The target is the tail terminator from Alphaproteobacteria, possibly a single domain of it.

Target sequence: MPSTRERVLQAVADLLKTALPQAAHSRNEVKPQIIPAGGFVNVDDGDPGEPEVTLNPTTYIFSHEIPVEVAANGTRSLSAEARLDAMLQAIGTAVAADRTLGGLCDYLLVSAATTEPLTAEGAPVSRAALIGITAVYGTPDPLN

Starting binder sequence: SYVDVRIYNQHGNVFFLIVEFEDDSGFKINFRAPAEYEKGRVEKIQFPEEVKNLPDEILEEIEKAIVKKVDEYLNQ

Structure prediction before any mutation:
Amino acid sequence: MPSTRERVLQAVADLLKTALPQAAHSRNEVKPQIIPAGGFVNVDDGDPGEPEVTLNPTTYIFSHEIPVEVAANGTRSLSAEARLDAMLQAIGTAVAADRTLGGLCDYLLVSAATTEPLTAEGAPVSRAALIGITAVYGTPDPLN
Amino acid sequence: SYVDVRIYNQHGNVFFLIVEFEDDSGFKINFRAPAEYEKGRVEKIQFPEEVKNLPDEILEEIEKAIVKKVDEYLNQ
Repeated sequence: MPSTRERVLQAVADLLKTALPQAAHSRNEVKPQIIPAGGFVNVDDGDPGEPEVTLNPTTYIFSHEIPVEVAANGTRSLSAEARLDAMLQAIGTAVAADRTLGGLCDYLLVSAATTEPLTAEGAPVSRAALIGITAVYGTPDPLN
Repeated sequence: SYVDVRIYNQHGNVFFLIVEFEDDSGFKINFRAPAEYEKGRVEKIQFPEEVKNLPDEILEEIEKAIVKKVDEYLNQ
């Protein structure tokens, strides 16, 4: 059985796949030079950070920062900015609808996005965003 | 009955709590719950699944203790 940390990461990735089924989804990858037509989403393992420790029973509570990269192309009818914004809104809506990952974590938080243009000769204009998803969860063991 | 509420963390408008409940029969439960604070009050509490099935009287007592603790914390 995977650790709580890994189960949380997999559940976040699955939440994003469900929210953005047309996008290409990856884990711990770099963005491709050519963004797929349906968009691109990558979930990094990120950093669990230093836990809060409580007693009776001993519990390690992590605020685990999970970087998520999102990218979109423009089309003739819809700009890269608009398509990227729609992807970010879908992510925000998906998180708001399932703050606990079905009880796997205590709470999911999302950060504000930072965005940048991506330009390649002969390709549609594209944009990428970096967001953070923080998952708060407790374990009896920091490596389980 | 007895309810203890501790705030162990806060992210924005969300307070992260440890809650302990014990009644006169000796029933005890200890759990974590985030409380969302909006519009000047606690608006939603994310109870664990095992807590959601408790009698309404117990849940209401816990909710009152959480609201009181968050309000006291914010008035300091």

Every structure here is a computed model, and every verdict on binding comes from a score calculated on the predicted interface, not from a measurement.

## Design 1: V14→K, F16→Y, R32→L

The V14→K, F16→Y, R32→L variant is predicted to bind the target far worse, so the parent sequence stays as it was. In the parent, V14 and F16 sit on the binder's second strand, where V14 packs against the target's Y107 and F16 against Y107 and V136. R32, on the third strand, lies against the target's I61 and forms a salt bridge with D106. The variant gives no reliable placement on the target, so its new contacts can't be read. One plausible factor is charge: leucine can't replace arginine's salt bridge to D106. With three substitutions together, no single one can be blamed.

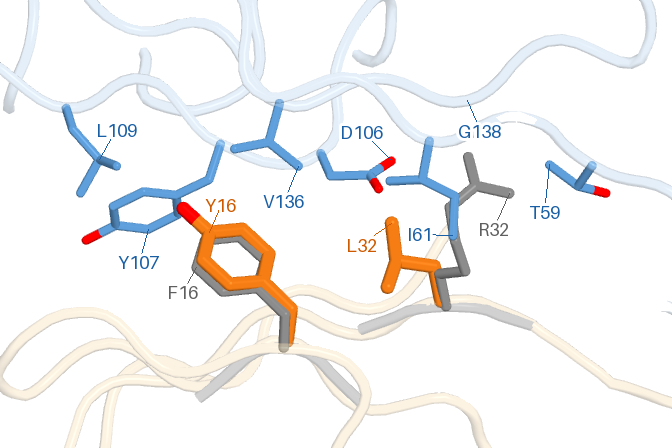
R32→L and F16→Y laid onto the parent's pose near the target's I61, D106, Y107 and V136, with old side chains in gray, new ones in orange and target residues in blue. Only one of the repeated predictions is pictured each time, with dashes for its possible hydrogen bonds; some don't hold up in repeat predictions, and the text doesn't count them.

## Design 2: V14→T, F16→R, I18→V

The binder is altered by V14→T, F16→R and I18→V, all on the second strand. Its predicted grip on the target is thereby greatly loosened, and the parent sequence is kept. Before the change, V14 touches the target's Y107, F16 touches Y107 and V136, and I18 rests on T54. Afterward the model can't settle the binder on the target with any certainty. Arginine puts a positive charge where an aromatic ring had met a tyrosine and a valine, which probably suits that nonpolar contact poorly. The shares of the other two substitutions remain unknown.

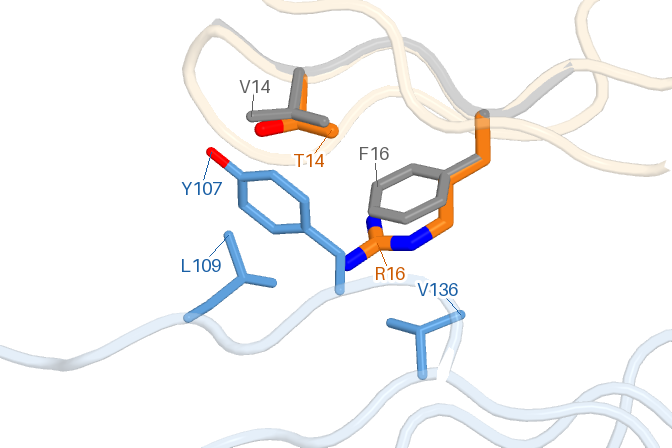
F16→R and V14→T laid onto the parent's pose beside the target's Y107, L109 and V136.

## Design 3: F16→Y

After F16→Y, the binder likely binds much more loosely, and the parent sequence remains in place. This substitution stands alone, so the predicted loss belongs to it. Phenylalanine at 16 packs on the target's Y107 and V136; with tyrosine, the model no longer offers a dependable pose. The two side chains are both aromatic and differ only by a hydroxyl group. The likely inference is that this spot tolerates added polarity badly, which also fits the poor showing of arginine here.

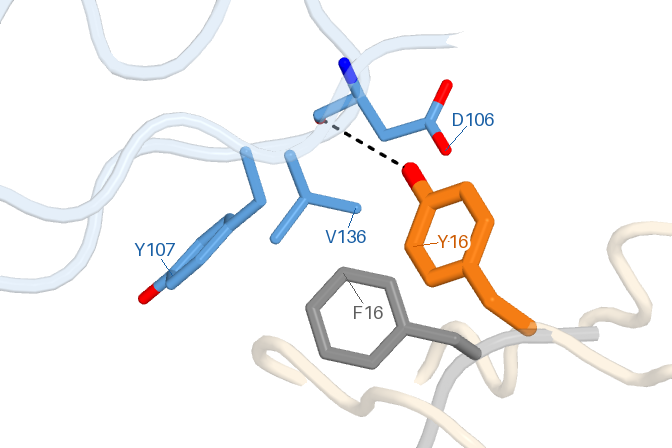
F16→Y, the change of a single side chain, near the target's D106, Y107 and V136.

## Design 4: H11→N, F16→H, P34→D

The binding predicted for the H11→N, F16→H, P34→D variant falls far below that of the parent sequence, which is retained. In the parent, H11 on the first strand hydrogen-bonds to the target's S63 and packs on L109. F16 covers Y107 and V136, while P34 on the third strand lies against D106 and Y107. None of these contacts can be traced in the variant, whose position on the target is uncertain. Aspartate at 34 would bring a negative charge toward the target's own D106, a likely source of repulsion. Histidine at 16 is another polar replacement for phenylalanine, so the fault can't be pinned on one residue.

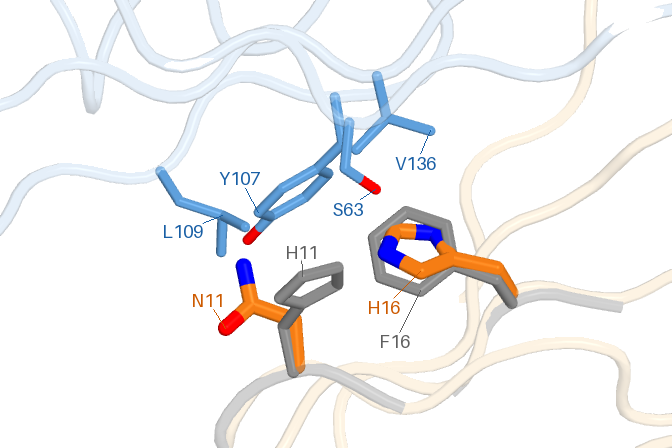
H11→N and F16→H laid onto the parent's pose, with the target's S63, Y107, L109 and V136.

## Design 5: G12→Q

Predicted binding with G12→Q improves, and this variant becomes the new parent sequence. Position 12 lies in the loop between the first two strands. Glycine, with no side chain to offer, makes no steady contact there. Glutamine packs on the target's L109, and its side chain hydrogen-bonds to the backbone of V110. Elsewhere, the binder's Q46 gives up its contact with T100. The likely gain comes from a side chain long enough to reach the target and polar enough to bond with its backbone.

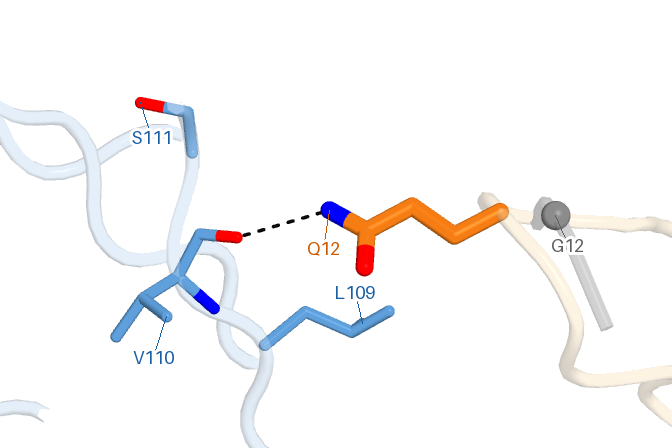
G12→Q at the loop, near the target's L109, V110 and S111.

## Design 6: N9→K

The N9→K variant is predicted to bind the target worse, and the parent sequence is unchanged. N9, on the first strand, makes only marginal contact with the target's S63. Lysine, longer and positively charged, forms a hydrogen bond to that same serine. On contacts alone this looks like a gain, so they don't explain the predicted loss. The case is a useful caution: one more hydrogen bond doesn't guarantee a better interface.

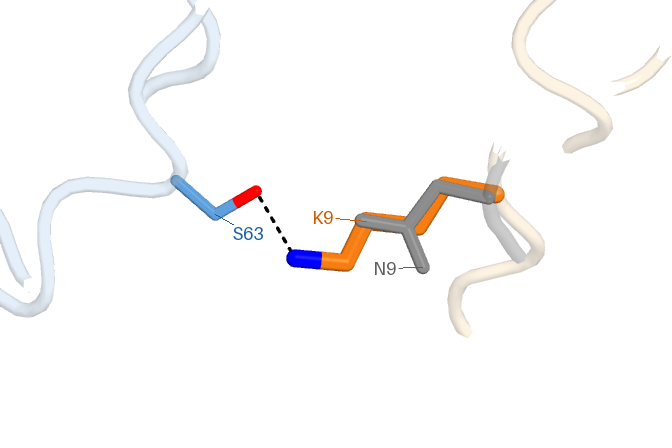
N9→K beside the target's S63.

## Design 7: I18→L, K44→R, Q46→F

The binder is altered by I18→L, K44→R and Q46→F. Its predicted grip on the target is thereby tightened, and all three substitutions are carried into the new parent sequence. Leucine at 18 keeps the contact with the target's T54 that isoleucine had. Position 44, on the fourth strand, has no steady contact before or after. The visible change is at 46, on the same strand: glutamine packs only on Y107, while phenylalanine packs on R99, T100 and Y107. A broad aromatic ring probably covers this patch more fully, although the three substitutions were not separated.

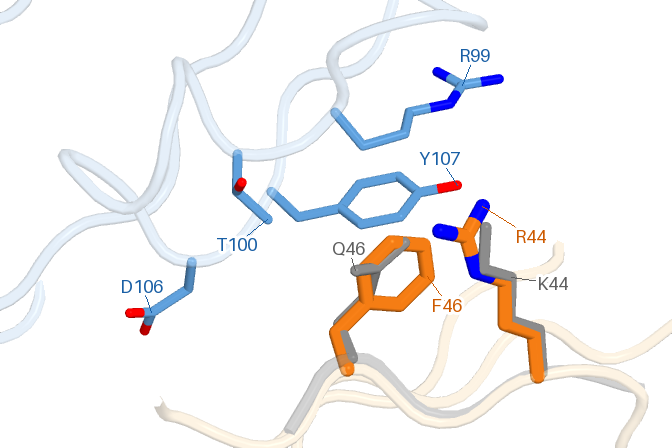
Q46→F and K44→R near the target's R99, T100, D106 and Y107.

## Design 8: K69→E

After K69→E, the binder likely binds about as before, and the parent sequence is kept. K69 sits on the second helix, out of steady contact with the target, and glutamate is equally remote. Even a full reversal of charge changes little in the prediction, presumably because no target residue is near enough to feel it strongly.

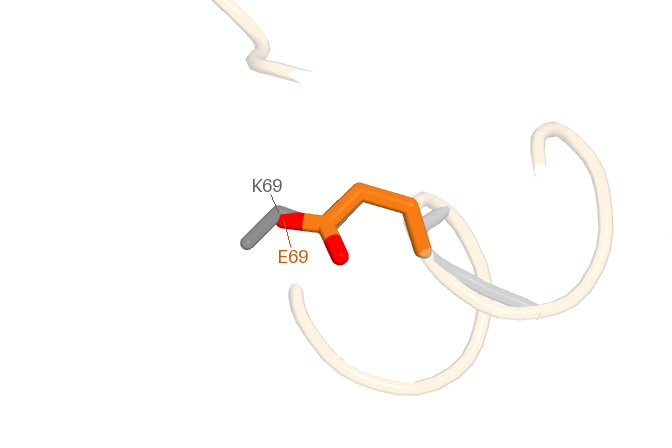
K69→E on the second helix, with no target residue close enough to be drawn.

## Design 9: K68→E

The predicted binding of the K68→E variant parallels that of the parent sequence, which stays in place. This is the neighboring position on the second helix, and it too lacks a steady target contact with either side chain. Lysine gives way to glutamate, positive to negative, with no clear effect. Distance from the target is again the likely reason.

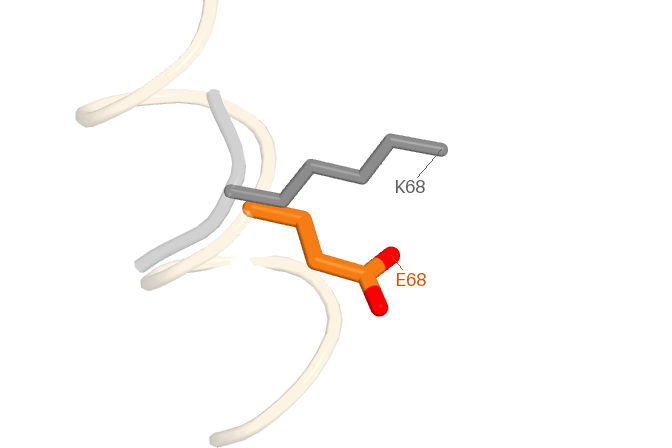
K68→E on the second helix, with no target residue close enough to be drawn.

## Design 10: H11→M

Predicted binding with H11→M improves, and the variant becomes the parent sequence. On the first strand, H11 hydrogen-bonds to the target's S63 and packs on L109. Methionine gives up that hydrogen bond but packs on S63, L109 and T134. The likely inference is that a flexible, nonpolar side chain suits the surface around L109 better than histidine does, and that the wider packing more than repays the lost bond.

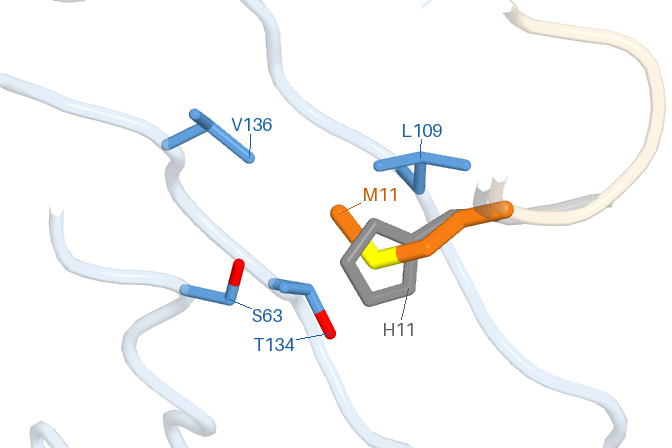
H11→M near the target's S63, L109, T134 and V136.

## Design 11: K69→E

The K69→E variant, now built on the methionine-bearing parent, is predicted to bind the target about as well. The parent sequence is not replaced. As on the earlier background, neither lysine nor glutamate at this place on the second helix makes steady contact with the target. The charge reversal probably has too little nearby to act on.

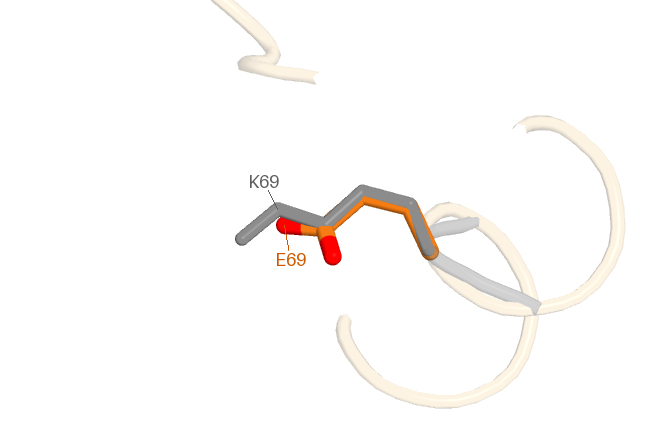
K69→E on the newer parent, with no target residue close enough to be drawn.

## Design 12: M11→F, Q12→G, F46→Q

The binder is altered by M11→F, Q12→G and F46→Q. Its predicted grip on the target is thereby greatly loosened, and the parent sequence stands. Phenylalanine at 11 still packs on the target's S63 and L109 but loses T134. Glycine at 12 forfeits both the packing on L109 and the hydrogen bond to the backbone of V110. At 46, phenylalanine's contacts with R99 and Y107 become glutamine's with T100 and Y107. The lost side chain at 12 probably contributes, but the three effects can't be divided.

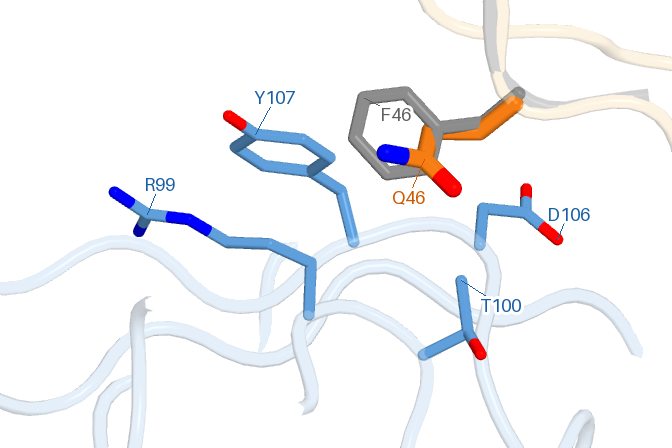
F46→Q near the target's R99, T100, D106 and Y107.

## Design 13: P34→K, E36→A, F46→E

After P34→K, E36→A and F46→E, the binder likely binds far more loosely, and the parent sequence is kept. The parent's P34 packs on D106 and Y107 of the target. E36, also on the third strand, both packs on Y107 and hydrogen-bonds to it, and F46 covers R99 and Y107. The variant has no pose firm enough to show what replaces these contacts. Alanine is too short and nonpolar to restore glutamate's hydrogen bond, which may be part of the loss. The individual shares remain unresolved.

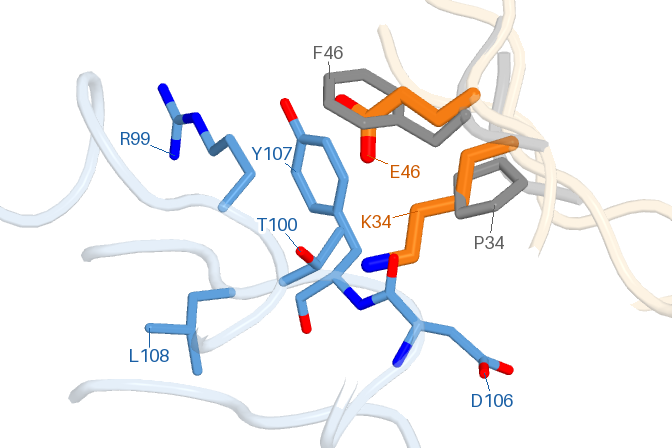
P34→K and F46→E laid onto the parent's pose, near the target's R99, T100, D106 and Y107.

## Design 14: I58→V

The predicted binding of the I58→V variant matches that of the parent sequence, which is retained. I58 belongs to the second helix and has no steady contact with the target, and neither does valine. The substitution trims a nonpolar side chain slightly, and such a mild change away from the interface would be expected to matter little.

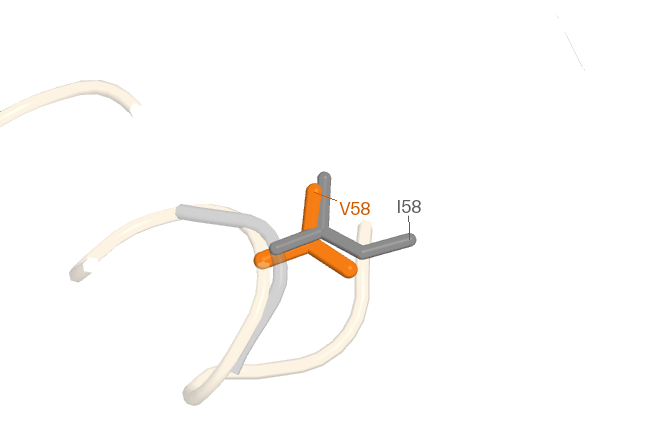
I58→V on the second helix, with no target residue close enough to be drawn.

## Design 15: Q12→P, P34→A, K69→E

Predicted binding with Q12→P, P34→A and K69→E worsens, and the parent sequence remains. Proline at 12 has only a faint contact with the target's L109 and loses glutamine's hydrogen bond to the backbone of V110. Alanine at 34 keeps Y107 but drops D106. Nearby, M11 exchanges S63 for V136, and the binder's R44 comes close to the target's R99, a pairing of like charges. K69→E is neutral by itself on this same parent, so the loss more likely lies with the other two, perhaps through the missing hydrogen bond at 12.

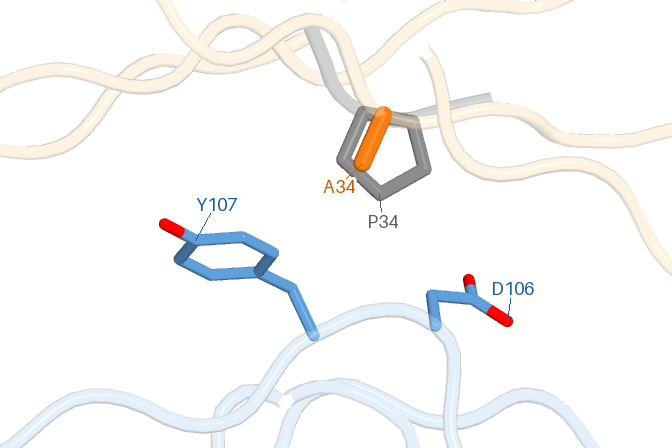
P34→A near the target's D106 and Y107.

## Design 16: E57→S

The E57→S variant is predicted to bind the target about as well, and the parent sequence does not change. E57 is on the second helix, without steady target contact, and serine makes none either. Removing a negative charge here has no clear predicted effect, probably because the position is remote from the target.

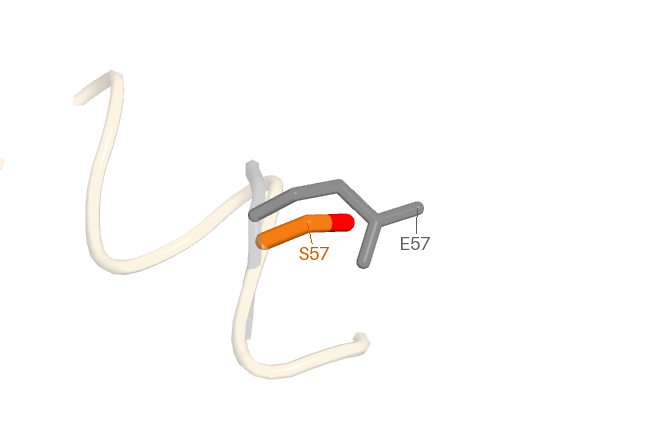
E57→S on the second helix, with no target residue close enough to be drawn.

## What this target wants from a binder

The best design overall is the parent sequence left by H11→M. It carries G12→Q, I18→L, K44→R, Q46→F and H11→M, and is predicted to bind far better than the starting sequence.

Best design: SYVDVRIYNQMQNVFFLLVEFEDDSGFKINFRAPAEYEKGRVERIFFPEEVKNLPDEILEEIEKAIVKKVDEYLNQ

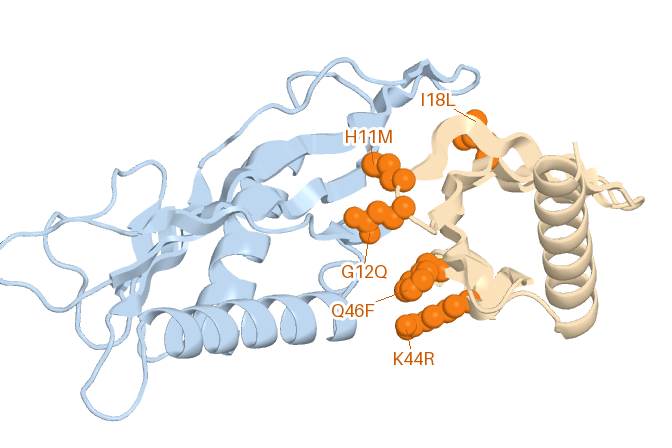
The whole complex, with the target in pale blue, the binder in pale orange and the side chains that differ from the start as orange spheres.

The predictions favor a binder that builds around the target's Y107 and L109. The clearest demand is at binder position 16, where phenylalanine meets Y107 and V136: tyrosine alone is heavily penalized, and the designs with arginine or histidine also fare badly. Keep this side chain aromatic and free of polar groups.

At 11, a flexible nonpolar side chain such as methionine is favored over histidine. At 12, the predictions favor a side chain that reaches L109 and bonds to the backbone of V110, as glutamine does. Glycine is worse when tested alone, and proline appears only in a weaker combination. A large aromatic at 46 looks helpful against R99 and Y107, though it was never tested by itself.

The supporting contacts are best left alone: V14 and P34 against Y107, R32 with its salt bridge to D106, and E36 with its hydrogen bond to Y107. Changes at these positions appear only in losing combinations, so their separate worth is uncertain. Lysine at 9 is best avoided, even though its contacts don't show why. The tested positions on the second helix, 57, 58, 68 and 69, appear free to vary, but offer little route to tighter predicted binding.